# An antibody Fv against a DUF4160 protein

An arginine sits on a loop of the target, a DUF4160 domain-containing protein from Gammaproteobacteria, where both chains of the starting antibody meet it. The site continues across a neighbouring helix and the loop that follows. All complexes here are computed models, and each mutation is judged by how its interface scores, with nothing measured.

Target sequence: MPSISMFYGLIVYMYFRDNRQHKLPHIHVRYQDEEVVVSISDGDVLEGRIPPAKMKLLQAWIELHKEELVADWALAATGEQPYKIEPLR

Starting design: VH: EVQLVQSGAEVKKPGESLKISCKGSGYDFTYDVIGWVRQMPGKGLEWMGIILLEFSQTRYSPSFQGQVTISADKSITTAYLQWSSLKASDTAMYYCARFSVWGDPSEITLWGQGTLVTVSS VL: DIVMTQTPLSSPVTLGQPASISCRSSQSLQNEFGINLLSWLQQRPGQPPRLLIYEASNRASGVPDRFSGSGAGTDFTLKISRVEAEDVGVYYCMQSFSGPRTFGGGTKVEIK

The two are predicted to dock like this:
């Protein structure tokens, strides 16, 4: 599964159809052996967790790239490959 | 009422240009995706490509890359399919289809009525 | 591109009898979450396509319960439990697992 971004040990994936009950735009983010699922629209945690310091970095990145994440979600929804998004510096 | 309305049938000669349209009405489609599908006479369906209306971002199926242009004018909620030089083999019915990425299901739930394009000498 | 193969090409059916349409993909359409990204479309004569089934087995809004989808991985089936006159048309499977989306060749259902 290709990631859409990687930074500070976080690996960001986009799965349009997963086993979640609701279909809100979201991303999966892995850090070591942990995973968090977060909403694109507000960065809220939908499932799981990662260390709080890493969560802060992730939420900043989401806010900076919100338009790109929405465009990627639209691509994934059609079965097309999302664009890579610039890592957080 | 939510609908996609396509431009009318076209009869053209080889080498002529053509731009056909697909206009959405009766809904908020800010983040909707419009796809184009070709159906040659007596044949099945072929996916041509998509456009993200808000961002004017396109993806083409490989066999259509460089053969057609997909574009949009989001101010009037319209997607376009365009040929710079038509061939007889472009004779087909062309459908537009809408994906609602915020809806449930996020799948093709709405189709235009089709535009018949006939290219002959 | 994922190749979709439908059988049969034509399915003449007596009114009120069942119909069964098979679709096979060149690779698995099941994602890592167990969801099969296969849809079924109906195209009545002279009409645009219409979504019947998504994610292999979920009926779209307004689709009668005589239509059912099943299968997983590479093998999928659309069944019509009792064919009605309005069910005449061509049925297509379509994958959305990997772009570009691709369709099966179609199955014509007709009343004999």
């Amino acid at each position: 599964m290709p990631s859409i971004s990687m930074f500070y040990g976080l690996i960001v994936y986009m799965y349009f159809r997963d086993n979640r009950q609701h279909k809100l735009p979201h991303i999966h983010v892995r850090y070591q052996d942990e995973e968090v699922v977060v909403s694109i629209s507000d960065g809220d945690v939908l499932e799981g967790r990662i260390p709080p310091a890493k969560m802060k970095l992730l939420q900043a990145w989401i806010e900076l790239h919100k338009e790109e994440l929405v465009a990627d979600w639209a691509l994934a929804a059609t079965g097309e490959q999302p664009y890579k998004i610039e890592p957080l510096r | 009422e939510v609908q996609l309305v396509q431009s009318g049938a076209e009869v053209k000669k080889p080498g002529e240009s053509l731009k056909i349209s697909c206009k959405g009405s009766g809904y908020d489609f800010t983040y909707d995706v419009i796809g184009w599908v070709r159906q040659m006479p007596g044949k099945g369906l072929e996916w041509m490509g998509i456009i993200l209306l808000e961002f004017s971002q396109t993806r083409y199926s490989p066999s259509f890359q460089g053969q057609v242009t997909i574009s949009a004018d989001k101010s009037i909620t319209t997607a376009y399919l365009q040929w710079s030089s038509l061939k007889a083999s472009d004779t087909a019915m062309y459908y537009c289809a809408r994906f609602s990425v915020w809806g449930d299901p996020s799948e093709i739930t709405l189709w235009g009525q089709g535009t018949l394009v006939t290219v002959s000498s | 591109d994922i190749v979709m193969t439908q059988t049969p090409l034509s399915s003449p059916v007596t009114l009120g009898q069942p119909a069964s349409i098979s679709c096979r993909s060149s690779q698995s359409l099941q994602n890592e979450f167990g969801i099969n990204l296969l849809s079924w479309l109906q195209q009545r004569p002279g009409q645009p396509p219409r979504l019947l089934i998504y994610e292999a087995s979920n009926r779209a809004s307004g689709v009668p319960d005589r239509f059912s989808g099943s299968g997983a991985g590479t093998d999928f089936t659309l069944k019509i439990s009792r064919v009605e006159a309005e069910d005449v048309g061509v049925y297509y499977c379509m994958q959305s697992f990997s772009g570009p989306r691709t369709f099966g060749g179609g199955t014509k259902v007709e009343i004999k």

Binder residues are marked HC (heavy chain) or LC (light chain), and unmarked residues belong to the target. Numbering is sequential along each chain. The arginine is Arg17, and the helical face runs from Glu67 to Thr78.

## The Arg17 loop

Trial 1 makes LC E55K in CDR-L2, replacing a glutamate that lies against Arg17 and forms a salt bridge with it. The modelled interaction gets weaker, and the mutation is dropped. No reliable pose emerges, but a lysine beside Arg17 would plausibly turn attraction into repulsion.

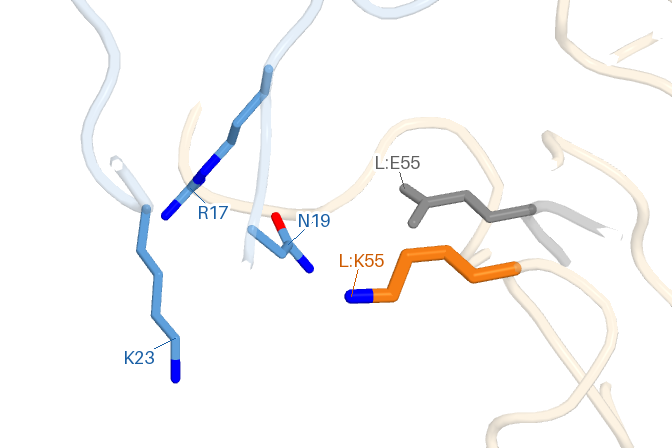
LC E55K near Arg17, Asn19 and Lys23, with the old side chain gray, the new one orange and target residues blue. Each close-up shows one of several predicted models, with close polar atoms joined by dashes; a bond that most other predictions lack is treated as absent in the text.

Trial 2, LC E32R/E55T, changes the same glutamate along with one in CDR-L1 that rests on Tyr15. The pair scores below the starting design and is set aside. The pose is again uncertain. Losing the acid near Arg17 would fit both trials, although LC Arg32 may contribute.

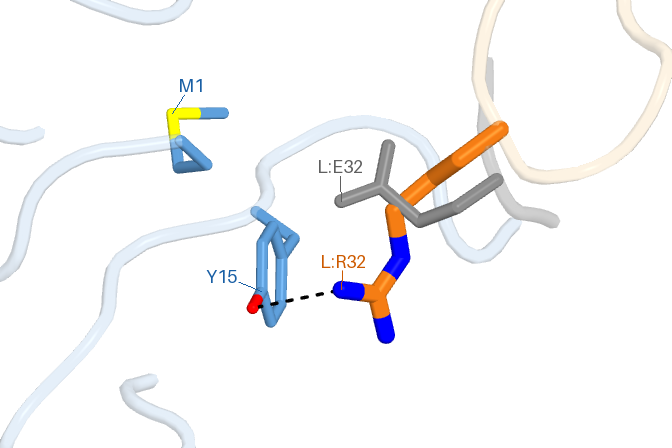
LC E32R with target Met1 and Tyr15.

In trial 3, HC S106Y replaces a CDR-H3 serine that touches Phe16 and hydrogen-bonds through its backbone to Arg17. The prediction is about level, so serine stays. Tyrosine keeps both contacts, reaches Trp73 and bonds to the Lys23 backbone, while LC Arg101 loses its bond to the Ala77 backbone. The gains and the loss may cancel.

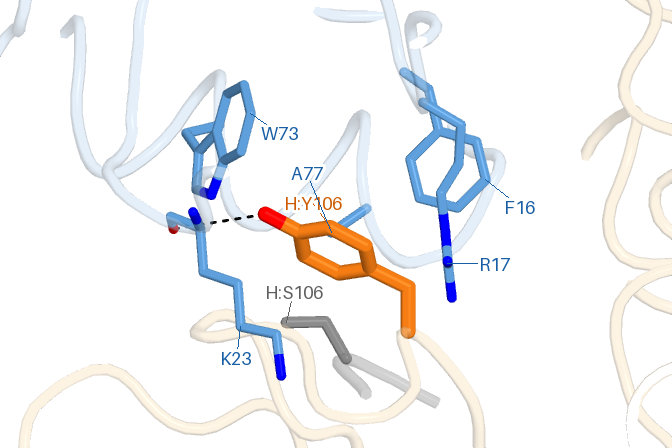
HC S106Y among Phe16, Arg17, Lys23 and Trp73.

## The helix and the loop beyond it

Trial 4 introduces HC V33T in CDR-H1, where valine sits against Ala74 and Thr78. It comes out behind in the prediction and is not kept. The model cannot place the variant with confidence. Since threonine has nearly the shape of valine, the cost may lie in burying a hydroxyl where a methyl was.

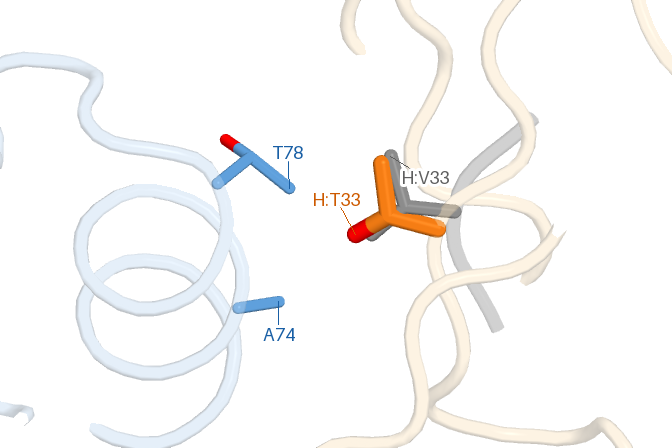
HC V33T beside Ala74 and Thr78.

Trial 5 is HC Q57I, at a CDR-H2 glutamine that hydrogen-bonds to Tyr83. The mutation is expected to enhance affinity and becomes part of the best design so far. Isoleucine lies against Leu75 and Tyr83, suggesting that this patch suits a nonpolar partner better than an amide. Elsewhere, HC Ile50 shifts from Thr78 to Glu80, and the LC Ser96 backbone gains a bond to Arg17.

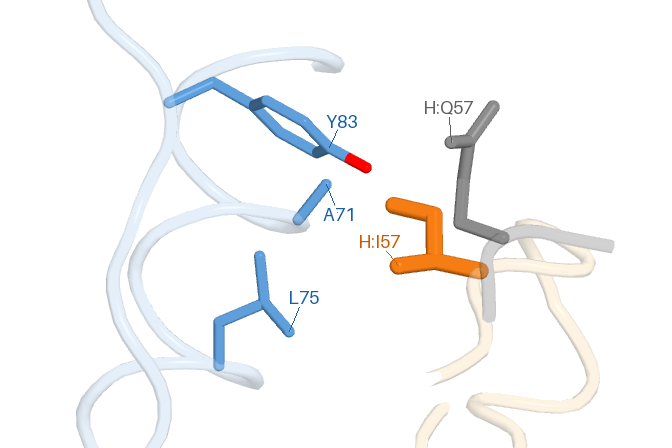
HC Q57I with Ala71, Leu75 and Tyr83.

Trial 6, HC I50N/F99N, replaces an isoleucine touching Glu80 and a phenylalanine touching Thr78. By the score it is inferior to the best design so far, which stands. No dependable pose is available. Polar amides may fill this space poorly, but their separate effects are unknown.

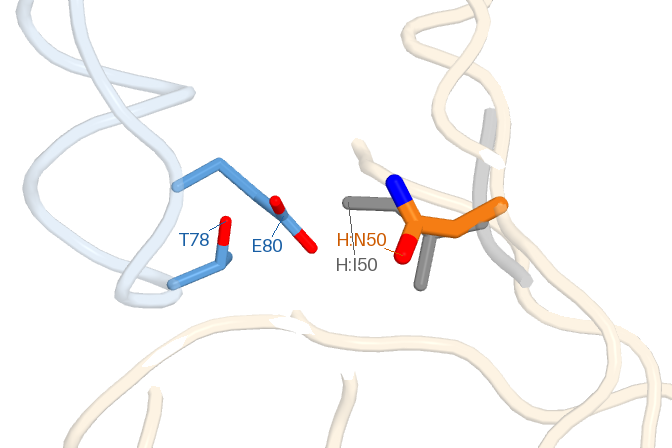
HC I50N near Thr78 and Glu80.

## Both flanking loops and the helix between

Trial 7 combines HC R59K/LC F33W. HC Arg59 contacts Leu75 and Glu80 and hydrogen-bonds to Tyr83 and the Gln81 backbone, while LC Phe33 covers Tyr15 and Asp18. Predicted binding hardly changes, and neither mutation is retained. Lysine lies along Leu75, Glu80 and Tyr83 without those bonds, and tryptophan adds His28 to the existing contacts. Both may be neutral, or one may offset the other.

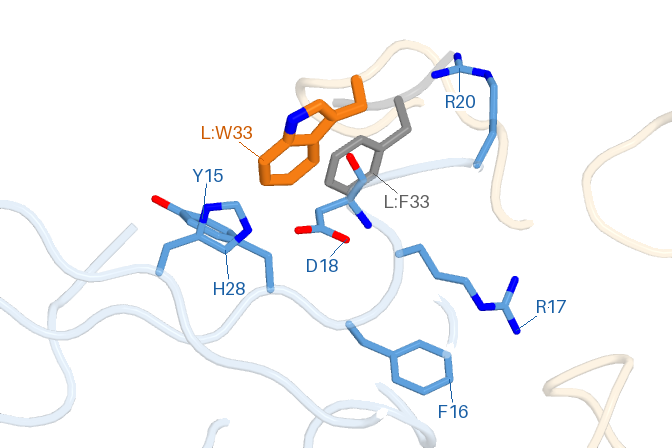
LC F33W with Tyr15, Asp18, Arg20 and His28.

Trial 8 makes HC S106I/LC R101W. The serine hydrogen-bonds to Arg17, and the CDR-L3 arginine bonds to the Thr78 backbone while sitting near the like charge of Arg17. The modelled interaction gets stronger, and both mutations carry forward. Isoleucine meets Phe16 and bonds through its backbone to Arg17. Tryptophan keeps the Thr78 bond and also rests against that residue, and HC Arg59 gains a salt bridge to Glu80. Better packing and less repulsion are both plausible, and this trial alone cannot separate them.

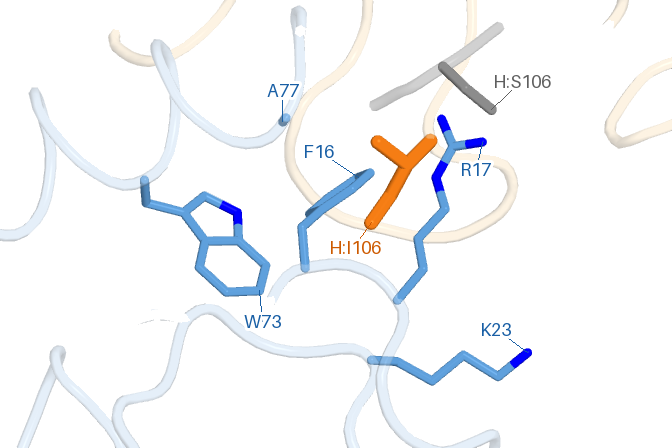
HC S106I near Phe16, Arg17 and Trp73, with the old binder laid onto the new pose.

Trial 9 applies HC I106S alone, exchanging the isoleucine at Phe16 and Arg17 for the earlier serine. It scores below the best design so far, so isoleucine has value of its own and stays. Serine makes the same direct contacts, which therefore do not explain the difference. Nearby, LC Asn31 loses a bond to the Phe16 backbone and HC Glu107 gains a salt bridge to Arg17.

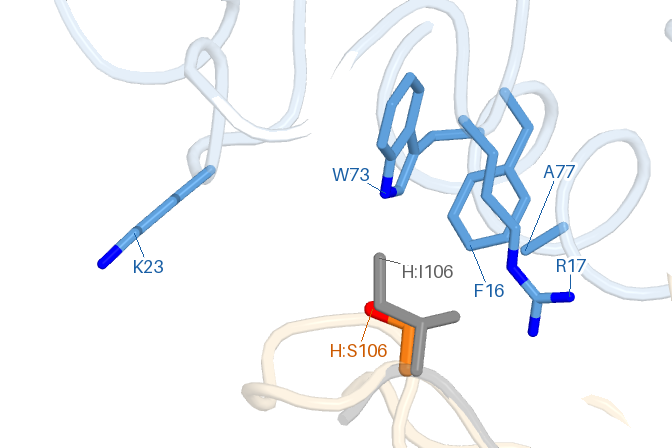
HC I106S among Phe16, Arg17, Trp73 and Ala77.

In trial 10, HC R59H replaces the arginine that now spans Leu75 and Glu80, pairs with the Glu80 charge and hydrogen-bonds to Tyr83. This is expected to reduce affinity, and arginine is kept. Histidine touches and hydrogen-bonds to Glu80 but misses Leu75 and Tyr83. Reach probably matters, since the longer lysine contacts all three.

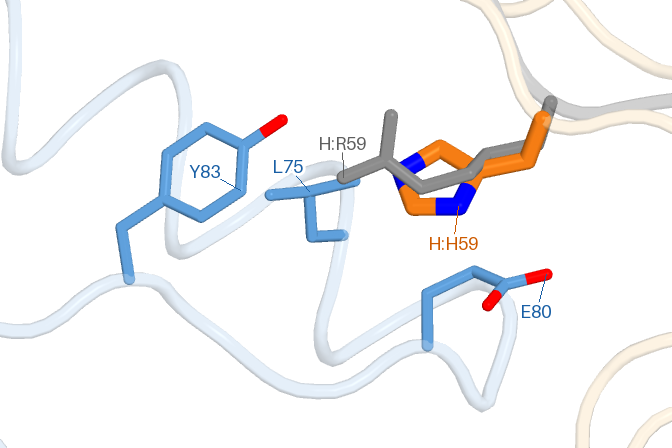
HC R59H with Leu75, Glu80 and Tyr83.

Trial 11 is HC F55R/I106Y. The phenylalanine lies across Glu67, Val70 and Ala71, and the isoleucine contacts Phe16 and Arg17. The variant falls behind in the prediction and is discarded. HC Arg55 retains only Ala71, while HC Tyr106 keeps the backbone bond and leans on Arg17, Trp73 and Ala77. Reduced cover of the helix, loss of the isoleucine, or both could be responsible.

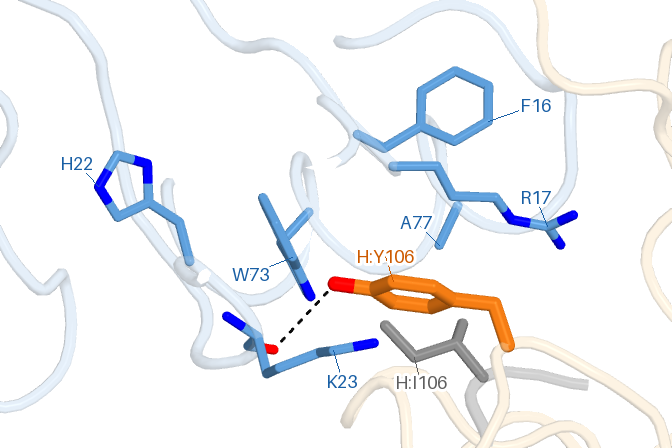
HC I106Y beside Phe16, Arg17, Trp73 and Ala77.

Trial 12 makes HC F99I at the base of CDR-H3, where the ring presses on Thr78. The result is superior by the score and becomes the best design so far. Isoleucine only grazes Thr78, so its own contacts do not explain the gain. HC Ile57 regains Leu75 and Tyr83, and HC Arg59 recovers its Gln81 backbone bond while losing the Glu80 salt bridge. A smaller side chain that is still nonpolar may let the heavy chain settle differently.

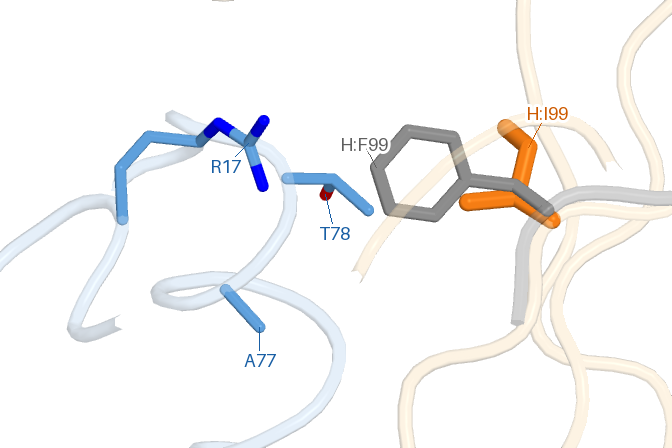
HC F99I with Arg17, Ala77 and Thr78.

Trial 13, HC I57Q/I106S, restores two starting residues. HC Ile57 contacts Leu75 and Tyr83, and HC Ile106 now nestles among Arg17, Asn19 and Ala77 with its backbone bond intact. The modelled interaction gets much weaker, and both isoleucines stay. Glutamine scarcely reaches Ala71 and Tyr83, and serine only brushes Arg17. Lost nonpolar packing is a likely cause, in line with the single mutations at these positions.

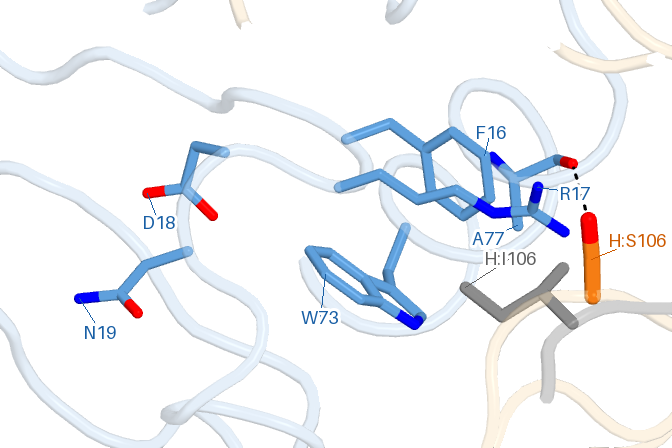
HC I106S near Arg17, Asn19 and Ala77.

## CDR-H3 beside Arg17 and Lys23

Trial 14 tries HC I106P at that same isoleucine between Arg17, Asn19 and Ala77. Proline scores below it and is not adopted. The backbone bond and contact with Arg17 survive, but Asn19 and Ala77 are lost. The compact ring may fill the space less well or constrain the loop.

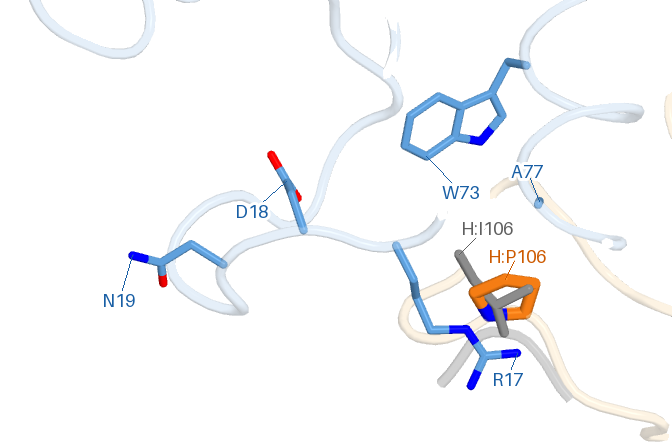
HC I106P with Arg17, Asn19, Trp73 and Ala77.

Trial 15 makes HC G103D at a glycine in marginal contact with Lys23. The score is essentially unchanged, and glycine remains. Aspartate finds no lasting partner on the target, which suggests that a nearby opposite charge is not enough to make a salt bridge.

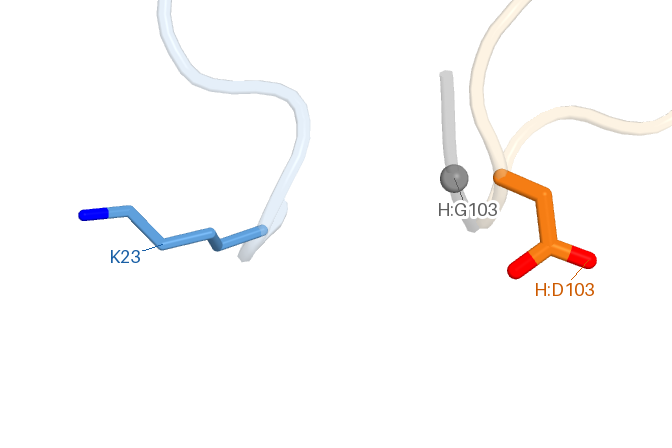
HC G103D near Lys23.

## The whole interface

The best design overall comes from trial 12 and carries HC Q57I/F99I/S106I with LC R101W. It scores far above the start, and its interface is predicted with confidence.

Final design: VH: EVQLVQSGAEVKKPGESLKISCKGSGYDFTYDVIGWVRQMPGKGLEWMGIILLEFSITRYSPSFQGQVTISADKSITTAYLQWSSLKASDTAMYYCARISVWGDPIEITLWGQGTLVTVSS VL: DIVMTQTPLSSPVTLGQPASISCRSSQSLQNEFGINLLSWLQQRPGQPPRLLIYEASNRASGVPDRFSGSGAGTDFTLKISRVEAEDVGVYYCMQSFSGPWTFGGGTKVEIK

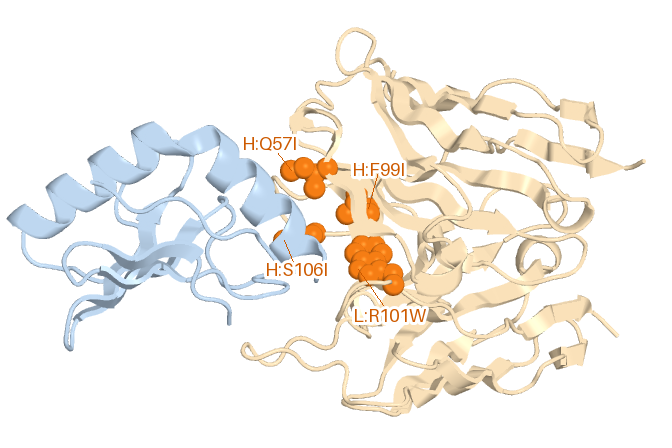
The final complex, with the target pale blue, the binder pale orange and side chains that differ from the start as orange spheres.

Along the helix, the predictions favor nonpolar cover. HC Leu52, HC Phe55 and HC Val101 lie on this face, and isoleucine is preferred to glutamine at HC 57, against Leu75 and Tyr83. HC 59 appears to need a long side chain, such as arginine, that spans Leu75, Glu80 and Tyr83. Near Thr78, the models prefer valine to threonine at HC 33 and isoleucine to phenylalanine at HC 99. LC Trp101 also fits there, though it is never tested alone.

At the Arg17 loop, the predictions favor isoleucine at HC 106 and retaining LC Glu55, which hydrogen-bonds to Asn19 in the final model. LC Asn31 and LC Ser96 bond to Arg17, and an aromatic ring at LC 33 covers Tyr15. The models argue against a positive charge at LC 55, serine or proline at HC 106, histidine at HC 59, and polar replacements for the nonpolar residues facing the helix.